A nanobody against a FeoA domain protein

The surface covered by this nanobody was a largely hydrophobic stretch of beta strands, with a helix alongside and arginines at its margins. It belongs to a FeoA domain protein from Eubacteriales.

Target sequence: MRSLAQLERDEKCRVERLLLAGDMKRRLMDLGFTKGTTVTCVLCGSGIKAYLVRGAVIALRNEDADKVPVSEIKN

Starting nanobody: DVQLVESGGGLVQAGGSLGLSCAASGTITNVQLYGWYRQAPGKQREMVATSNSFGIIAYADSAKGRFTISRDNAKNTVYLQMNSLKPEDTAVYYCNYITRDSSGRLRYYWGQGTQVTVSS

Every structure and every effect described here was computed, and none was measured. Residues are numbered sequentially along each chain, without an antibody numbering scheme.

In the starting model, the binder's CDR2 lay along the target strand from Ala56 to Ala59 and reached across to Arg27 and Leu31 on the helix. CDR1 touched target Val57 and Ala59, CDR3 covered Val42, Leu43 and Val57, and framework residues met Leu43 and Ile48. Each candidate was a single edit to the parent sequence, meaning the best design up to that point.

The first candidate, A58L in CDR2, was by the model's reckoning about as good a binder as the parent sequence. The alanine had only grazed target Ile48 and Ala59, whereas leucine rested against both and reached Leu60. Binder Tyr59 gained a backbone hydrogen bond to target Arg61, but Leu33 and Thr50 came away from target Ala59. Gains and losses may have cancelled, and the edit was not kept.

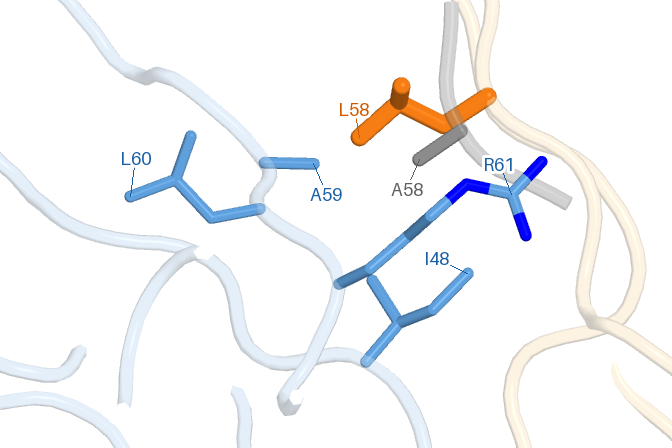
A58L beside target Ile48, Ala59, Leu60 and Arg61, with the old side chain in gray, the new one in orange and the target's residues in blue. Throughout, dashed lines are the polar contacts of just the one model drawn; the description keeps to bonds found in a majority of the models.

Against the target, the I98M variant was predicted to perform on par with the parent sequence. This CDR3 isoleucine lay against target Leu43, and the more flexible methionine kept that contact while extending to Val57. Binder Leu106 lost its own contact with Val57, among other small shifts, so the hydrophobic coverage seemed mostly redistributed. Isoleucine stayed.

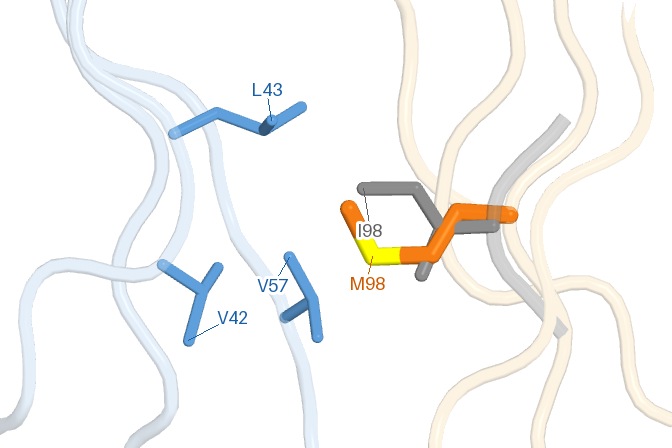
I98M with target Val42, Leu43 and Val57.

I98F was evaluated at the same position, and the prediction for binding was unfavorable. With phenylalanine replacing the isoleucine on target Leu43, the binder could not be placed reliably, leaving no new contacts to interpret. A rigid ring may be too bulky for a spot that took either aliphatic chain.

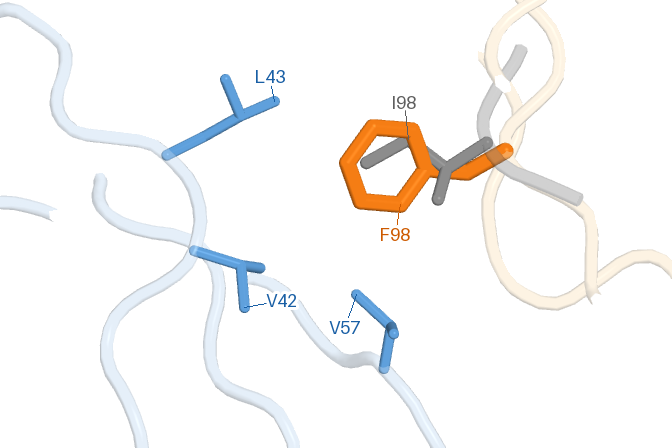
I98F with target Val42, Leu43 and Val57.

G55L, in CDR2, left the binder's predicted hold on the target about as it was. The glycine had been at the edge of contact with target Arg27. In the variant, the backbones of binder Leu55 and Phe54 hydrogen bonded to that arginine, but the added side chain found no surface to cover, which may be why glycine did as well and remained.

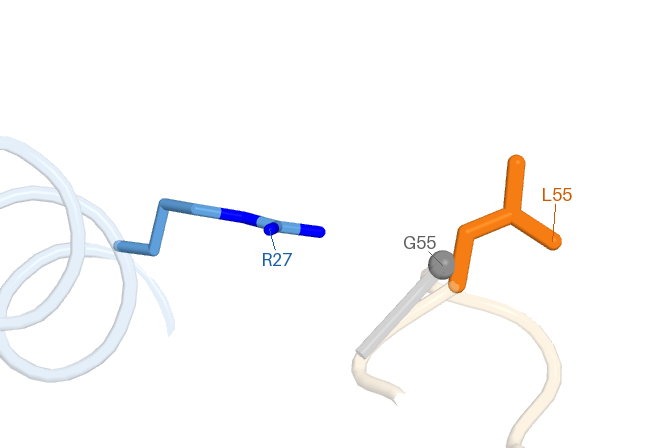
G55L with target Arg27.

The L106V variant came out of the calculation binding about as well as the parent sequence. Leucine at this CDR3 position touched target Val42 and Val57, while the shorter valine gave up both and merely brushed Leu52. Those leucine contacts apparently counted for little here, but the edit offered no gain and was set aside.

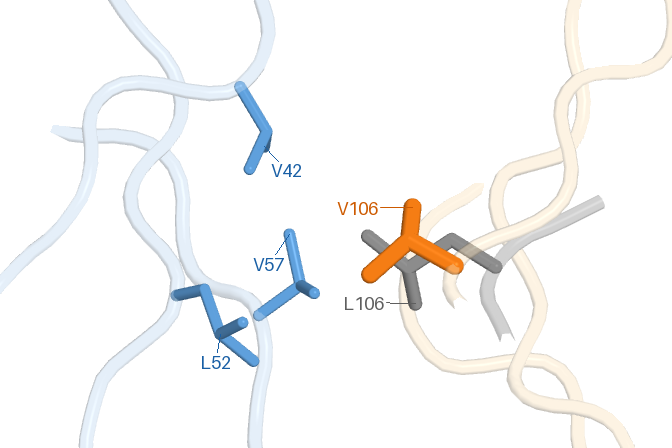
L106V with target Val42, Leu52 and Val57.

The N52V variant was predicted to perform worse against the target than the parent sequence. Asn52, in CDR2, had hydrogen bonded to the backbone of target Val57, and with valine there the model found no dependable arrangement for the complex. A hydrocarbon side chain cannot make that bond, a plausible reason for the loss.

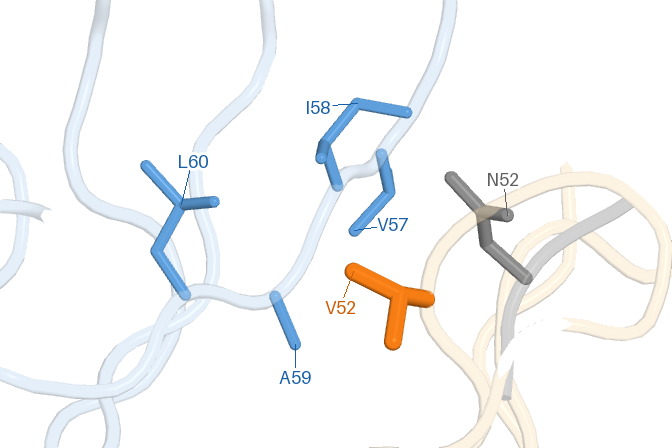
N52V with target Val57, Ile58, Ala59 and Leu60.

For A58M, the computed effect on binding was favorable, and it became the parent sequence. Where alanine had scarcely reached target Ile48 and Ala59, methionine stretched to Arg61, although binder Leu33 lost touch with Ala59. A long nonpolar chain can lie along the hydrocarbon stem of an arginine, and the extra reach probably helped fill space that alanine left open.

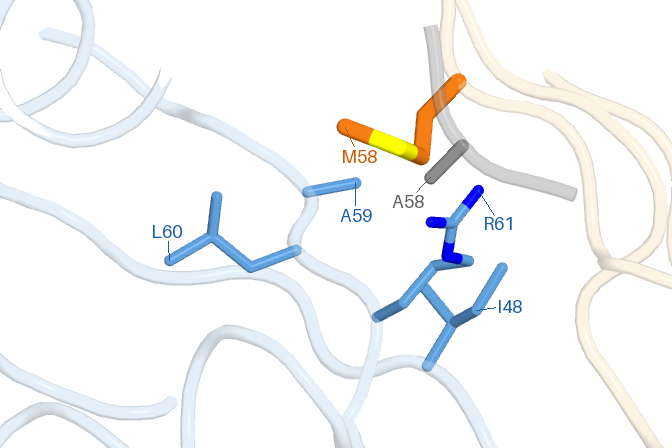
A58M with target Ile48, Ala59, Leu60 and Arg61.

N52D tightened the predicted hold on the target and was carried forward alongside Met58. The asparagine's hydrogen bond to the backbone of target Val57 gave way to one from aspartate to the backbone of Ala59, with the side chain also nestling against Ile58. Next door, binder Ser53 now contacted target Ala56 and hydrogen bonded to Val57, including backbone to backbone. A carboxylate is a good acceptor for a backbone NH, and this one appeared to seat CDR2 more closely along the strand.

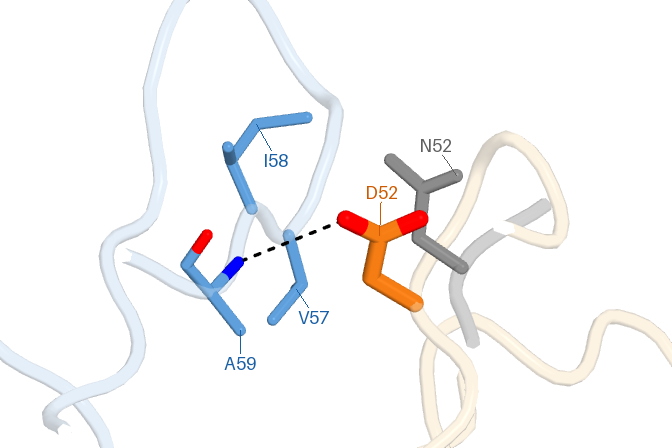
N52D with target Val57, Ile58 and Ala59.

By the model's estimate, the D52Y variant was a far weaker binder than this new parent sequence. The aspartate's contact with target Ile58 and its bond to the Ala59 backbone had no identifiable replacement, because the pose became uncertain. Tyrosine is probably much too large to sit so near the strand.

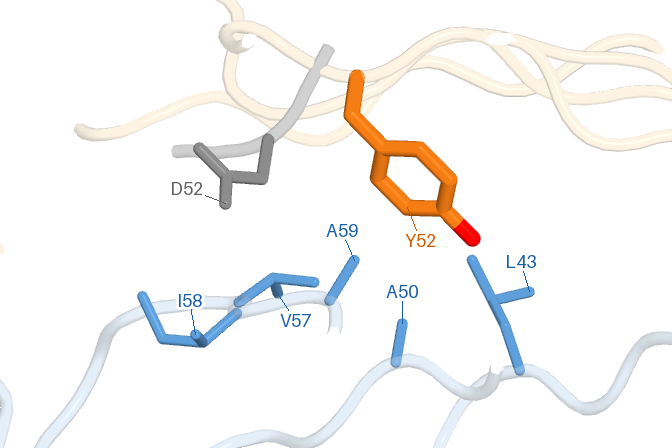
D52Y with target Leu43, Ala50, Val57, Ile58 and Ala59.

In the prediction, the Y59F variant performed level with the parent sequence. This CDR2 residue hydrogen bonded to target Arg61 through its backbone, which phenylalanine did equally, so the hydroxyl seemed dispensable. Binder Tyr108 slipped off target Leu43 at no evident cost. Tyrosine was retained.

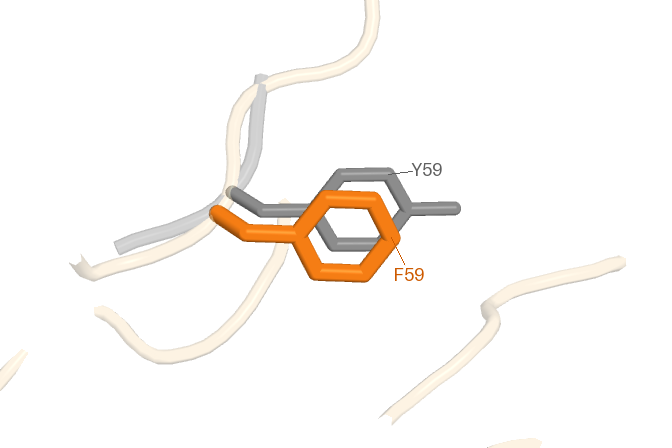
Y59F, with no target residue near enough to be drawn.

The computed verdict on L106M was unfavorable for binding. Methionine traded the leucine's contacts with target Val42 and Val57 for one with Leu52, and binder Tyr108 left target Leu43. Similar losses had been tolerated in L106V and Y59F, so the contacts do not explain this result well. Leucine stayed.

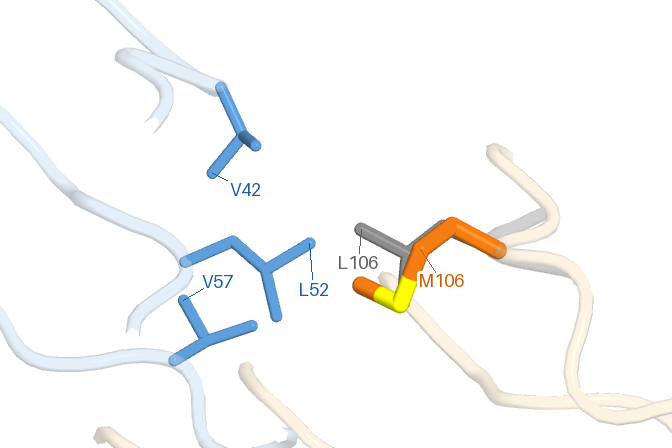
L106M with target Val42, Leu52 and Val57.

D52T left the modelled hold on the target far looser than that of the parent sequence, and no trustworthy pose emerged. Threonine is small and polar, but it branches at the beta carbon and its hydroxyl has less reach than a carboxylate. It presumably could not reproduce the aspartate's fit against target Ile58 and the Ala59 backbone.

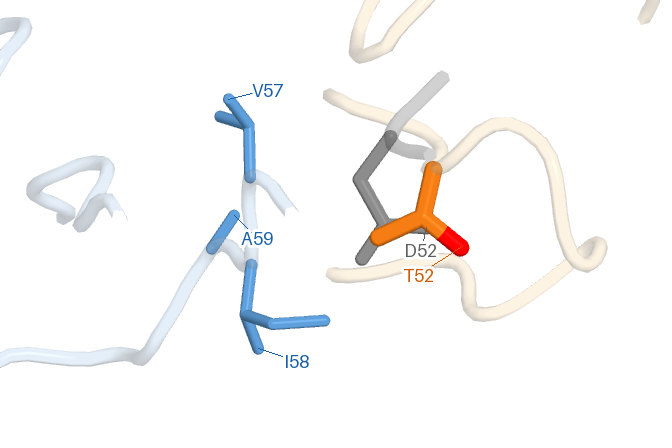
D52T with target Val57, Ile58 and Ala59.

The D52E variant was also reckoned a far weaker binder than the parent sequence. Glutamate still touched target Ile58 and formed a salt bridge with Arg27, but the hydrogen bond to the Ala59 backbone was gone, and binder Ser53 no longer lay against target Ala56 and Val57. With the charge unchanged, the extra methylene was the likely trouble, carrying the carboxylate away from the strand. The salt bridge did not make up for it.

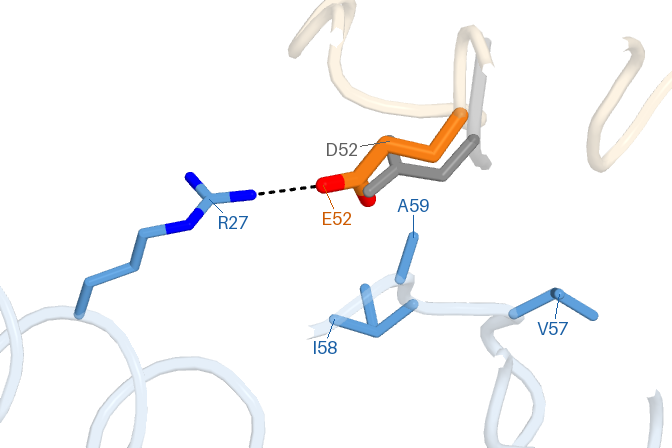
D52E with target Arg27, Val57, Ile58 and Ala59.

Against the target, the M58L variant was predicted to outperform the parent sequence, and it took its place. Methionine by now touched target Ile48, Ala59, Leu60 and Arg61. Leucine let go of Arg61 and kept the hydrophobic residues, while binder Met47 gained a contact with target Leu43. Leucine here had made little difference when position 52 was asparagine, so its compact shape may pay off only once Asp52 has reseated the loop.

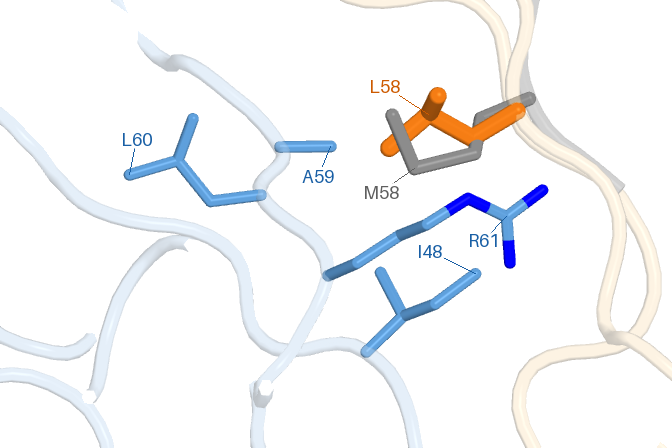
M58L with target Ile48, Ala59, Leu60 and Arg61.

L58F was assessed next, and the predicted effect on binding was strongly unfavorable. Phenylalanine kept the leucine's contacts with target Ile48 and Ala59 but exchanged Leu60 for Arg61. Binder Met47 came off target Leu43 and Lys49, and Ile98 off Val57, although Leu106 picked up Val42. The ring seemed to disturb the packing around it, and leucine was kept.

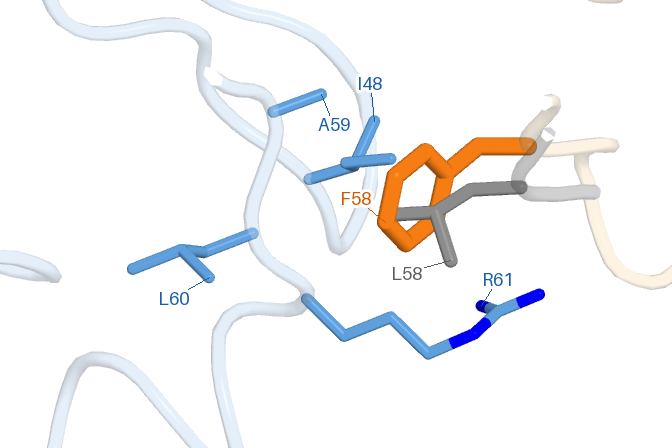
L58F with target Ile48, Ala59, Leu60 and Arg61.

D52L greatly loosened the computed hold relative to the parent sequence, and the binder's position could no longer be assigned with confidence. Leucine has roughly the shape of aspartate and might have suited target Ile58, but it offers nothing to the backbone of Ala59. That suggested shape alone was insufficient without the polar tip.

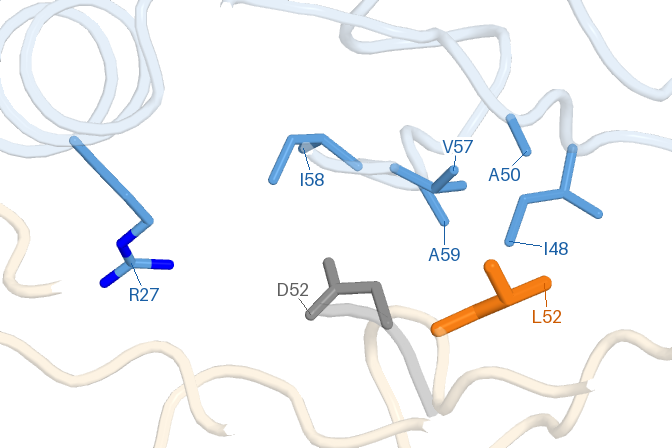
D52L with target Arg27, Ile48, Ala50, Val57, Ile58 and Ala59.

As modelled, the T50N variant was a weaker binder than the parent sequence. This CDR2 threonine only skimmed target Ala59, and asparagine did little more, lightly touching Ile48 as well. Binder Trp110 gained a contact with target Leu43 while Met47 lost one. An amide may be unwelcome beside these nonpolar residues, though such faint contacts leave the cause unclear. Threonine remained.

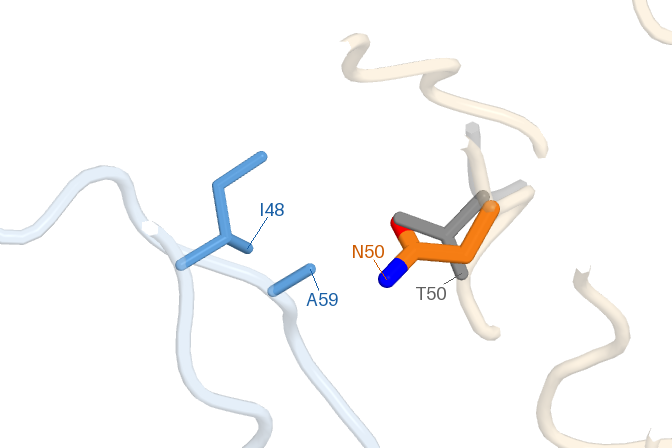
T50N with target Ile48 and Ala59.

The R100N variant was expected to perform worse against the target than the parent sequence. The CDR3 arginine both hydrogen bonded to the backbone of target Gly55 and lay against that residue. Asparagine preserved the bond but lost the packing, and a new contact between binder Leu106 and target Val42 did not compensate. Arginine's length, or perhaps its charge, seemed to matter, and it was retained.

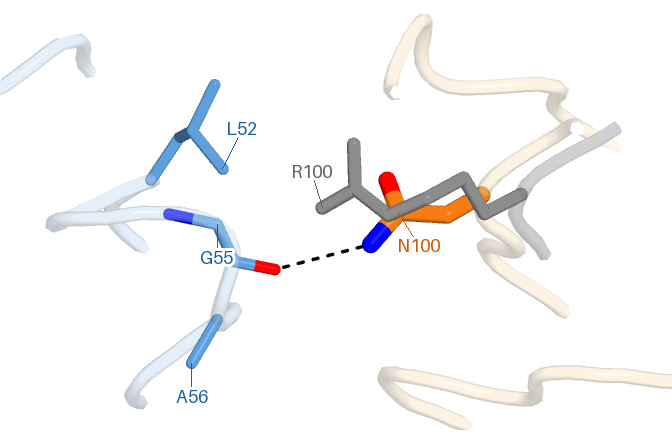
R100N with target Leu52, Gly55 and Ala56.

The best design overall thus carried N52D and A58L, the leucine having arrived by way of methionine. It was predicted to bind far better than the starting nanobody, with moderate confidence in the modelled interface.

Final nanobody: DVQLVESGGGLVQAGGSLGLSCAASGTITNVQLYGWYRQAPGKQREMVATSDSFGIILYADSAKGRFTISRDNAKNTVYLQMNSLKPEDTAVYYCNYITRDSSGRLRYYWGQGTQVTVSS

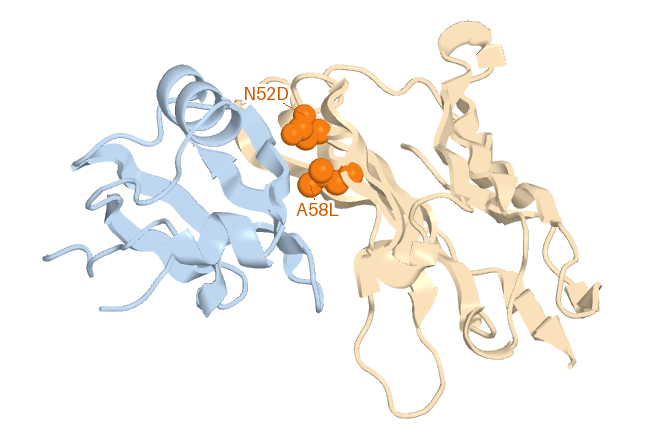
The whole final complex, with the target in pale blue, the binder in pale orange and the side chains that differ from the start as orange spheres.

Taken together, the predictions favored a binder that hydrogen bonded to the target's backbone from Gly55 to Ala59 and covered the hydrophobic surface around it. Binder position 52 was the most demanding of those explored. It wanted a short side chain with a polar tip able to reach the strand, best of all aspartate, with Ser53 bonding to target Val57 beside it. Position 58 wanted a medium aliphatic chain over target Ile48, Ala59 and Leu60, preferably leucine when Asp52 was present. In CDR3, the predictions favored isoleucine or methionine at 98 over target Leu43, and arginine over asparagine at 100 against target Gly55. Binder Phe54, on target Leu31, Ala56 and Ile58, and Met47, on Leu43, Ile48 and Lys49, also contributed contacts but were never varied.

The substitutions to avoid, by the same predictions, were aromatic rings at binder positions 52, 58 and 98, anything longer, beta-branched or purely nonpolar at 52, asparagine at 50 and methionine at 106. Leucine at 55, phenylalanine at 59 and valine at 106 were tolerated without benefit. New bonds to target Arg27 brought no predicted gain, and the models consistently preferred a close fit along the strand.